The target was an extracellular serine protease from Pseudomonas.

Target sequence: MLPNYLFIGGSLDYAASGVQLSVERNDTSFASVGQTPNQRAVATAIEGLGVGDSVYESLLLSPSARSAQQAFQQLSGEIYPALASVLINDSRYVRDAVGERLVEAKGTQGNGWIKALGAWGKTDDRNDTAGYTTSIGGLLAGVDGALDEQTRIGLVTGYSDSSVSMGSGTHSSAQVDSYLLGAYAGRESGAWRLSAGGAYSWHRADVRRDLQYGEVSARQKTKIDAATTQVFGEAAYRLDLQPLVLEPFANLAYVHLDTEGFAEKGDAAALKSSGDTRDAVLSTLGARALKTVNLSAQQLDLSASLGWQHNLSNTDSEEHLAFASASTPFLVQSSPMVRDAALVGAHASLALSRDMGLNLDYTGQLSNRETTHGVGLSLNWQF

Starting minibinder sequence: MVKIEKISQNKFSATVYKVDENGNPTEELSKPQYASIDGTKPIIFHVKTDEQAIEAYDLLMKFR

The predicted pose of the binder on its target:
């Protein structure tokens, strides 16, 4: 009896003229070797590509289940659902900046401001999905002014550069350039502080997916256009508790991501998508503590915040992809977005003069499998 | 004795030789037989003995 290999077996047949060796695919399906839903989904899709397809044929002589599983992992395109989650998470930076401005705004004069920010995040590996790291750097600018003694309105714009690096042997990364435009309003009525705003963001993502398995060494690339629309609001109540102000708050954000279709450029392993949308509804309950410290020549405003963010929407991170040569899609998953996170913040504002302030902030999003830390430096001026 | 040559990623040829007392190939006993492993139809090599068939199979699998 000839030994059976992972996907290939042999048989002997005896004839008058000698012995015939037959070598053929055995009964082991590609999907039966997959350990994760992604591996099984892409393996099923590869099985359907069939004879003549170089991806299908690249798996036939796989030496082990582990080798095949590594190939399936690389071929599945896990970066694409992950990228969508990153873009939804990136929506917070304009909300944070607007919220910070409205807490700091004083008087009835107009105010211009500019903020530089950076943030770094990590999503842990899971049994079924790869972890990844993120970074973002950005510049926001805005103007606002009073409509009356209680009401302030403003506009905000910005640019950011975001990146995603996938782990667990997926060899995938993305870089995103983003622009945004938004508007906001805040109103103080008695001890109440109310705010609302919205923004529209334009994204261009450059994605790279490297394959290294068996004799295959290839790179797939694509450019993806996407847009984020968001609306958000907050209610907060000021409690003057000498020596500090305590401000409980609740807020909501609705985030809509629209990703256009794409097709990778590369080799036979190129993937395509017809596009997708994703929605998130994020609520936060929390409190701020605020204190003013008078230095001899300057005023220093300090604050700290703690919030519980709860995602009210579907947290699944999924996308339907297909090989560019095929019509049948398969479902690819990445780590689900977290249901719950702690939001922590610290802010220091130093009056440089009667008309100018310098601000430093830290923001954190902390959970059991996703963390992000950010810092910002901003300058505001009255005119 | 059987020799297997890789033509391309999944294409191979097999040739059967006589051997001398030291195991060195001396004379071709068969024309080269070409086959591709593509997973849909059996790939067939014709040889004379069980030992040659097993040798061909083992040599073919060295290319995986």
């Amino acid at each position: 009896m000839l030994p059976n290999y992972l996907f290939i077996g042999g048989s002997l047949d005896y004839a008058a003229s000698g012995v015939q060796l037959s070598v053929e695919r055995n009964d082991t399906s590609f999907a039966s070797v997959g350990q994760t839903p992604n591996q099984r989904a892409v393996a099923t899709a590869i099985e359907g590509l069939g004879v003549g397809d170089s991806v299908y044929e690249s798996l036939l002589l796989s030496p082990s289940a582990r080798s095949a599983q590594q190939a399936f992992q690389q071929l599945s395109g896990e970066i694409y659902p992950a990228l969508a989650s990153v873009l939804i998470n990136d929506s917070r930076y304009v909300r944070d900046a607007v919220g910070e401005r409205l807490v700091e705004a004083k008087g009835t004069q107009g105010n211009g401001w500019i903020k530089a920010l950076g943030a770094w995040g990590k999503t842990d590996d899971r049994n079924d999905t790869a972890g990844y790291t993120t970074s973002i750097g950005g510049l926001l600018a805005g103007v606002d002014g009073a409509l009356d003694e209680q009401t302030r309105i403003g506009l905000v714009t910005g640019y950011s550069d975001s990146s995603v690096s996938m782990g667990s042997g997926t060899h995938s990364s993305a870089q995103v350039d983003s622009y945004l435009l938004g508007a906001y309003a805040g109103r103080e009525s008695g001890a109440w502080r109310l705010s609302a705003g919205g923004a529209y963001s334009w994204h261009r993502a450059d994605v790279r997916r490297d394959l290294q398995y068996g004799e295959v060494s290839a790179r797939q690339k694509t450019k993806i256009d996407a847009a984020t629309t968001q609306v958000f609001g907050e209610a907060a109540y000021r409690l003057d508790l000498q020596p500090l102000v305590l401000e409980p708050f609740a807020n909501l954000a609705y985030v809509h991501l629209d990703t256009e279709g794409f097709a990778e450029k590369g080799d036979a392993a190129a993937l395509k998508s017809s596009g997708d949308t994703r929605d998130a509804v994020l609520s936060t309950l929390g409190a701020r503590a605020l204190k003013t410290v008078n230095l001899s020549a300057q005023q220093l405003d300090l604050s700290a915040s703690l919030g519980w963010q709860h995602n009210l929407s579907n947290t699944d991170s999924e996308e339907h992809l297909a090989f560019a040569s095929a019509s049948t899609p398969f479902l690819v998953q990445s780590s689900p977005m977290v249901r719950d996170a702690a939001l922590v913040g610290a802010h220091a504002s130093l009056a440089l003069s009667r008309d100018m302030g310098l601000n430093l902030d830290y923001t954190g999003q902390l959970s059991n499998r996703e963390t992000t830390h950010g810092v910002g430096l901003s300058l505001n001026w009255q005119f | 004795m059987v020799k297997i040559e890789k033509i391309s990623q999944n294409k191979f040829s097999a040739t059967v030789y006589k051997v001398d007392e030291n195991g060195n190939p001396t004379e071709e006993l068969s024309k080269p037989q070409y086959a591709s492993i593509d997973g849909t139809k059996p790939i067939i090599f014709h040889v004379k003995t069980d030992e040659q068939a097993i040798e061909a199979y083992d040599l073919l699998m060295k290319f995986r």

All structures and effects on binding described here were computed, and none was tested by experiment.

## Variant 1: F12K/I43V

In the starting design, the first reference, binder F12 on strand 2 rested against target L61, and I43 on strand 5 shared a backbone hydrogen bond with target V23. F12K/I43V was predicted to diminish binding and was dropped. The variant could not be placed reliably on the target. A charged lysine plausibly suited the leucine less than phenylalanine did, though neither mutation was tested alone.

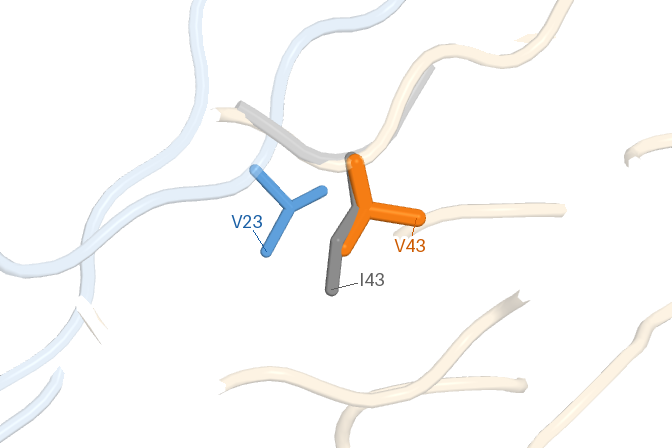
I43V beside target V23, with the old side chain in gray, the new one in orange and the target in blue. The close-ups each come from a single predicted structure, whose polar contacts are dashed; the text counts only contacts that most of the models share.

## Variant 2: G39L

G39L added a side chain to a binder loop glycine that grazed target R25, Y56 and L60. Predicted affinity fell, and the reference stayed. No dependable complex emerged, but the loop may have needed glycine's small size or backbone freedom.

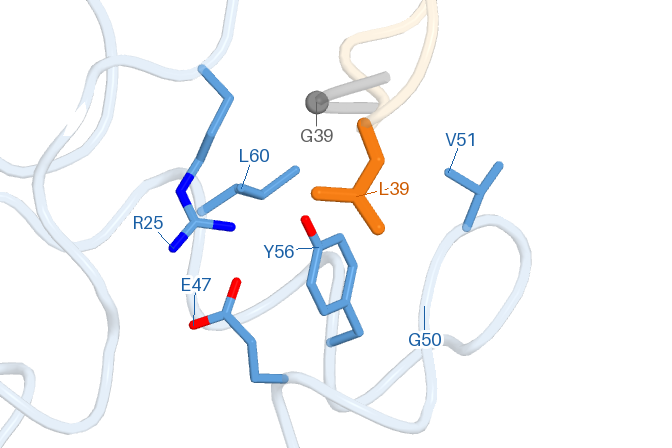
G39L among target R25, V51, Y56 and L60.

## Variant 3: I37F/I43A

I37F/I43A enlarged a binder loop residue lying against target I8 and shortened the strand residue paired with target V23. The variant outperformed the start in silico and became the reference. F37 contacted target V23 and L61, and A43 kept the backbone hydrogen bond, which does not require a large side chain. Binder H46 lost its hydrogen bond to target Q20. The new hydrophobic contacts may have helped, but either mutation could have supplied the gain.

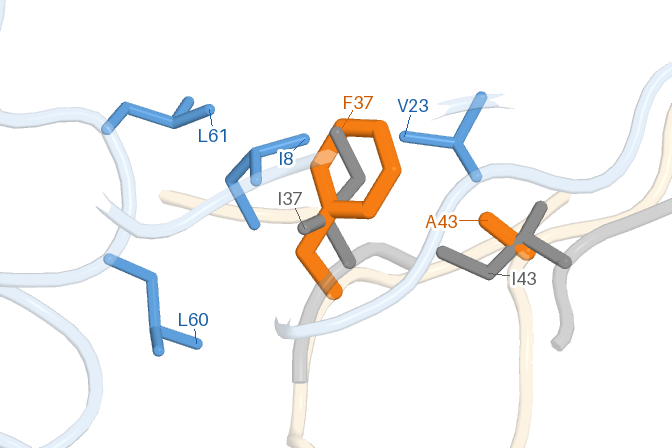
I37F/I43A with target I8, V23, L60 and L61.

## Variant 4: Q9G/H46F

Binder Q9, in a loop, leaned on target S58, while H46 on strand 5 lay against target Q20. Q9G/H46F was computed to be unfavorable and was not kept. Its binding geometry was uncertain. Removing one polar side chain and making another nonpolar may have left these polar target residues less well matched.

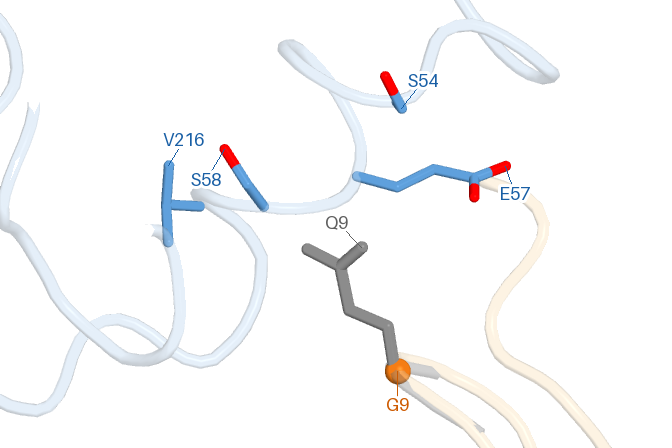
Q9G, overlaid on the reference pose, near target S54, E57, S58 and V216.

## Variant 5: S36K/F37I

Binder S36 on strand 4 had no consistent partner, and F37 touched target V23 and L61. With S36K/F37I, predicted affinity rose sharply, making this the new reference. K36 formed a salt bridge with target E57, and the restored I37 still reached target V23 and L61, although binder L60 eased away from V23. The added charge pair was a likely contributor, but its effect was not separated from the return to isoleucine.

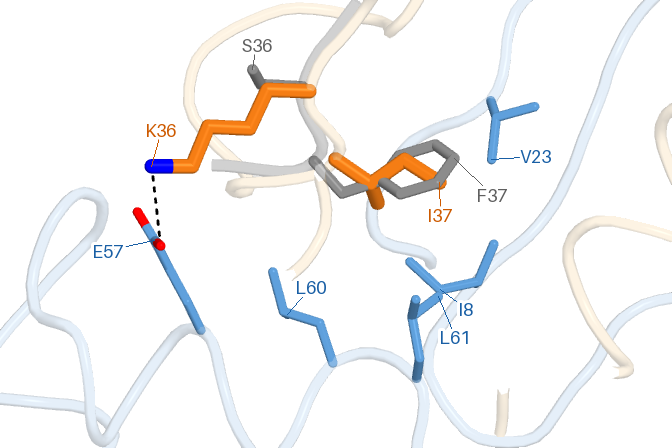
S36K/F37I with target I8, V23, E57 and L61.

## Variant 6: K36E/I44V

K36E/I44V reversed the binder charge paired with target E57 and trimmed a strand 5 residue touching target Q20 and S22. It underperformed in silico, so K36 and I44 stayed. E36 put a negative charge near the acidic target E57, V44 retained only the Q20 contact, and binder H46 regained its hydrogen bond to Q20. Trading attraction for repulsion probably hurt, perhaps along with the reduced packing.

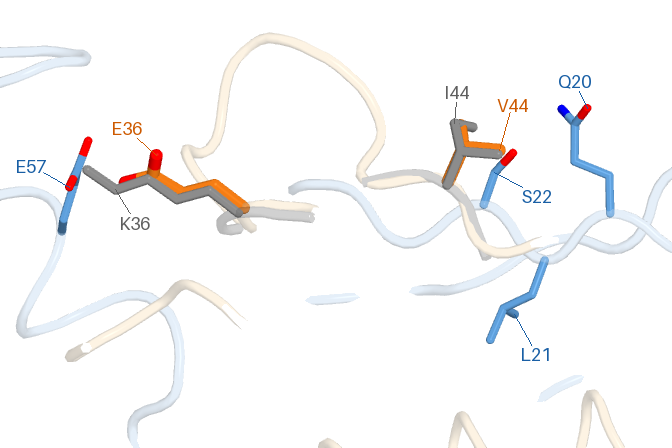
K36E/I44V with target Q20, L21, S22 and E57.

## Variant 7: K48L/L60M

Binder K48, in a loop, skimmed target S17, G18 and V19, and binder L60 on the helix lightly touched target L21 and V23. K48L/L60M was predicted to diminish binding greatly and was discarded. The variant had no trustworthy placement, and the faint original contacts did not explain so large a loss.

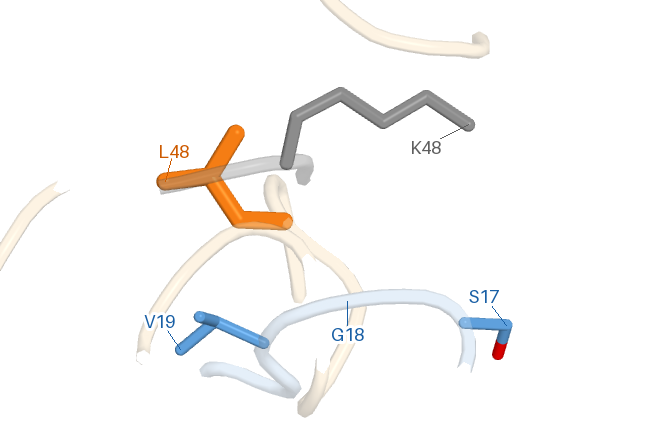
K48L, superimposed on the reference pose, beside target S17, G18 and V19.

## Variant 8: Y57H

Y57H replaced a binder helix tyrosine that nestled among target L2, P3, Y5, G9, G10, L21 and V23 and hydrogen-bonded to the backbone of P3 and G10. Predicted affinity fell steeply, and Y57 was retained. H57 kept none of those contacts and instead hydrogen-bonded to target Y14. Histidine was probably too small and polar to fill the largely nonpolar site, and too short to reach the backbone as the tyrosine hydroxyl could.

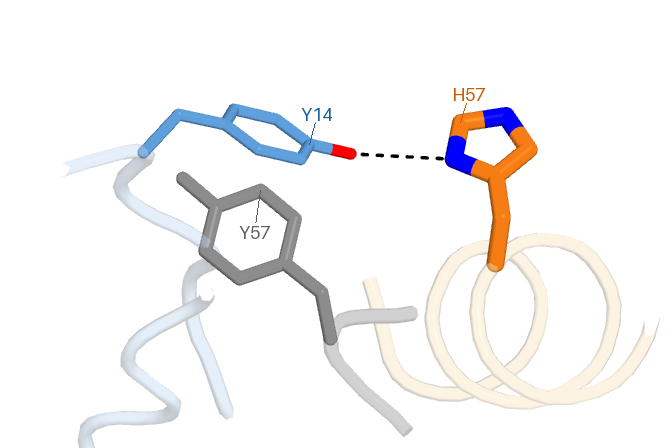
Y57H near target Y14, with the old binder overlaid on the new pose.

## Variant 9: P42Y/A53I

Binder P42, in the loop before strand 5, sat against target E24, and A53 on the helix met target L12. P42Y/A53I was computed to be strongly unfavorable, leaving the reference unchanged. The modeled complex was too uncertain to interpret. Either larger side chain might have crowded a close contact, and losing proline might have loosened the loop.

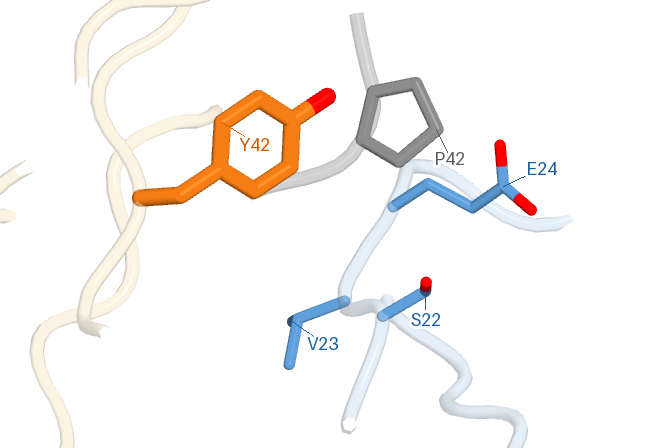
P42Y, placed on the reference pose, beside target S22, V23 and E24.

## Variant 10: K6R/D58P

Binder K6 on strand 1 made a salt bridge with target E215, while D58 on the helix only brushed target Y5. K6R/D58P underperformed the reference in silico and was set aside. The binder adopted a different pose, in which R6 touched target S54 and formed a salt bridge with target E57, and P58 had no lasting contact. Proline lacks the amide hydrogen used in helical bonding, so it may have distorted the helix beside binder Y57, though the arginine could also have driven the shift.

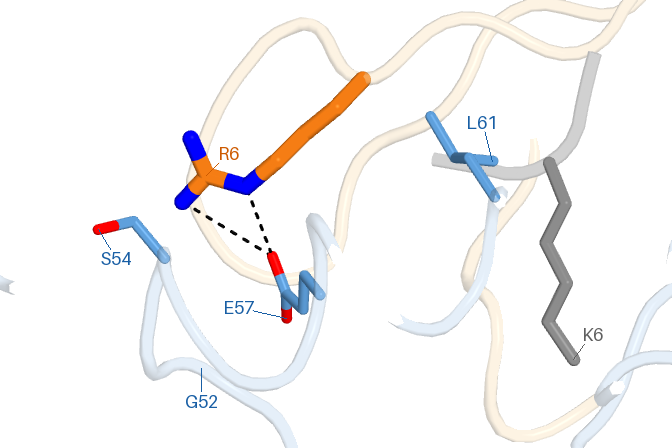
K6R with target G52, S54, E57 and L61, the old binder superimposed on the new pose.

## Variant 11: T40G

T40G removed a binder loop side chain that rested on target V51. The mutation was predicted to boost binding and was carried forward into the reference. G40 made only marginal contact with V51, so the contacts did not account for the gain. Glycine may have let the loop adopt a less strained shape.

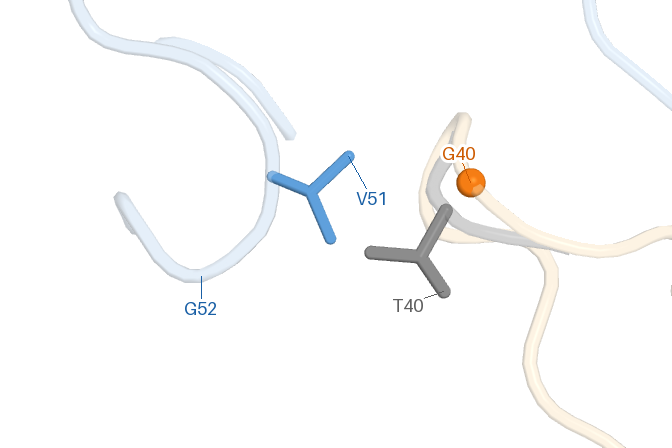
T40G beside target V51 and G52.

## Variant 12: H46Y/K48V

Binder H46 contacted target Q20, and K48 lay at the fringe of target S17, G18 and V19. Predicted affinity fell a long way with H46Y/K48V, which was not adopted. No reliable binding mode was found. Both H46 and K48 had also been made more hydrophobic in other unfavorable variants, suggesting a preference for polar residues here, although neither position was ever changed alone.

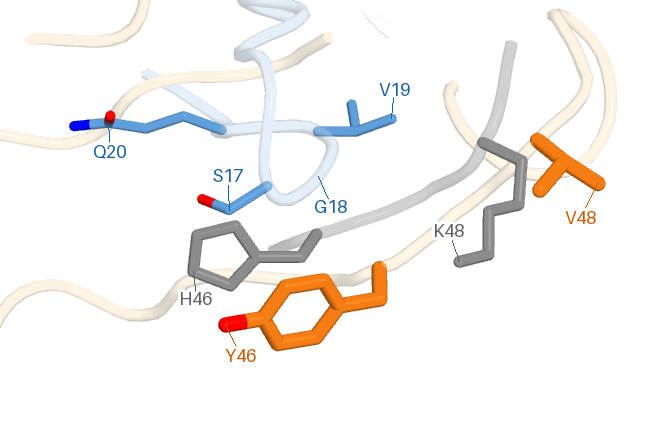
H46Y/K48V with target S17, G18, V19 and Q20.

## Variant 13: Q9Y/I44F

Q9Y/I44F placed aromatic rings at binder Q9, which lightly touched target S54, E57 and S58, and at I44, which lay against target Q20. The pair was computed to be unfavorable, and the reference held. Y9 settled against target E57 and S58, and F44 against target Q20 and S22. However, binder N10 traded its hydrogen bond with the backbone of target E57 for one with the side chain and left target L61, while binder I37 lost contact with target I8. These neighboring losses may have outweighed what the rings added.

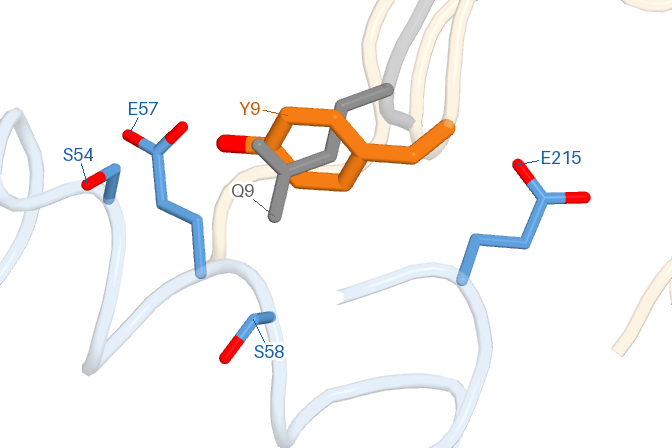
Q9Y with target S54, E57, S58 and E215.

## Variant 14: D38P/P42A

In the binder loop before strand 5, D38 touched target V51 and the like-charged E57, and P42 touched target E24. D38P/P42A underperformed by a wide margin in silico and was dropped. P38 only grazed target I8, R25, V51 and L60, and A42 sat loosely by target S22, V23 and E24. Moving the proline may have reshaped the loop, costing more in packing than was gained by relieving repulsion.

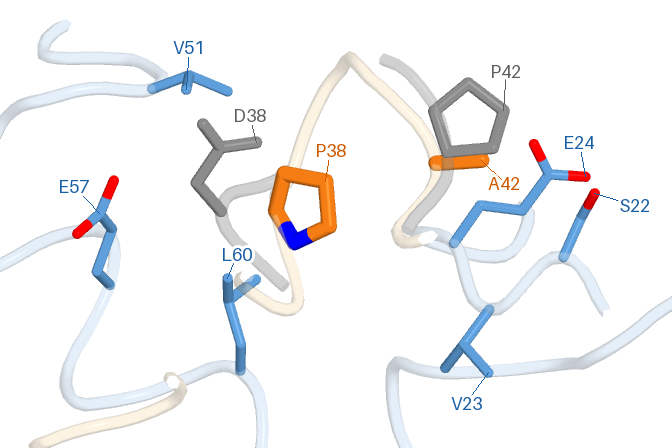
D38P/P42A with target E24, V51, E57 and L60.

## Variant 15: Q9L/D38T

Q9L/D38T changed binder Q9, at the edge of target S54, E57 and S58, and removed the charge of D38, which rested against target V51 and E57. It was predicted to diminish binding severely and was not kept. Its placement was too doubtful for contacts to explain the loss. Aspartate may have supported the loop's shape, but both of its replacements came with a second mutation.

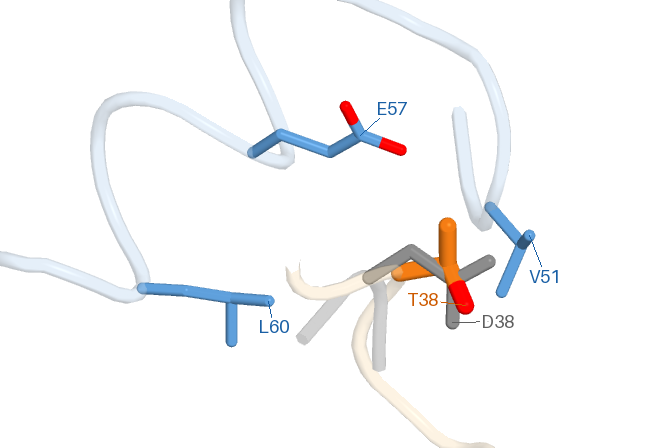
D38T beside target V51, E57 and L60.

## The best design and what the predictions favored

Variant 11 was the best overall and far outperformed the start in silico, with a confidently modeled interface. It carried S36K/T40G/I43A, position 37 having returned to isoleucine.

Final sequence: MVKIEKISQNKFSATVYKVDENGNPTEELSKPQYAKIDGGKPAIFHVKTDEQAIEAYDLLMKFR

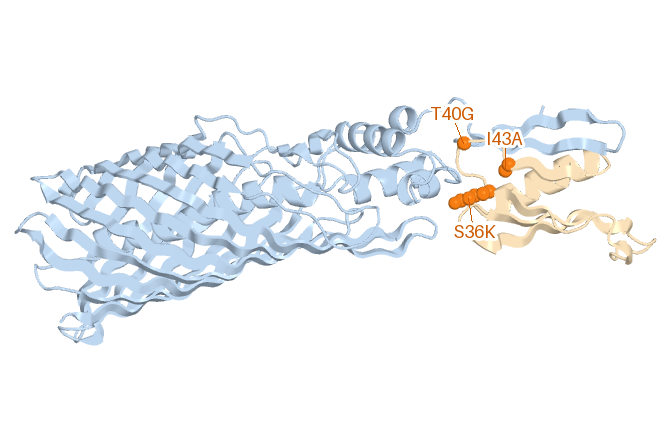
The final complex, with the target in pale blue, the binder in pale orange and the side chains changed by S36K/T40G/I43A as orange spheres.

The predictions favored a binder that paired a strand with the target, through backbone hydrogen bonds from A43, F45 and V47 to target V23, L21 and V19. Alanine sufficed at 43, while F45 and V47 added hydrophobic packing, and I44 and H46 met target Q20. On the helix, Y57 had the clearest individual support, combining a large ring with hydrogen bonds to the target backbone. Around it, binder D50 hydrogen-bonded to target Y14, the small A53 fitted against target L12, and M61 and R64 covered target Y5.

Elsewhere, the favored design set positive residues against the target's acids, with K6 facing target E215 and K36 facing target E57, and laid the hydrophobic F12 and I37 against target L61. Single mutations supported glycine over leucine at binder position 39 and over threonine at 40.

The predictions argued against histidine at binder position 57 and bulk at 39. Less certainly, because the mutations came in pairs, they also disfavored an acid at 36, proline within the helix, larger residues at 42 and 53, more hydrophobic residues at 46 and 48, and the tested replacements of Q9, F12, D38 and I44.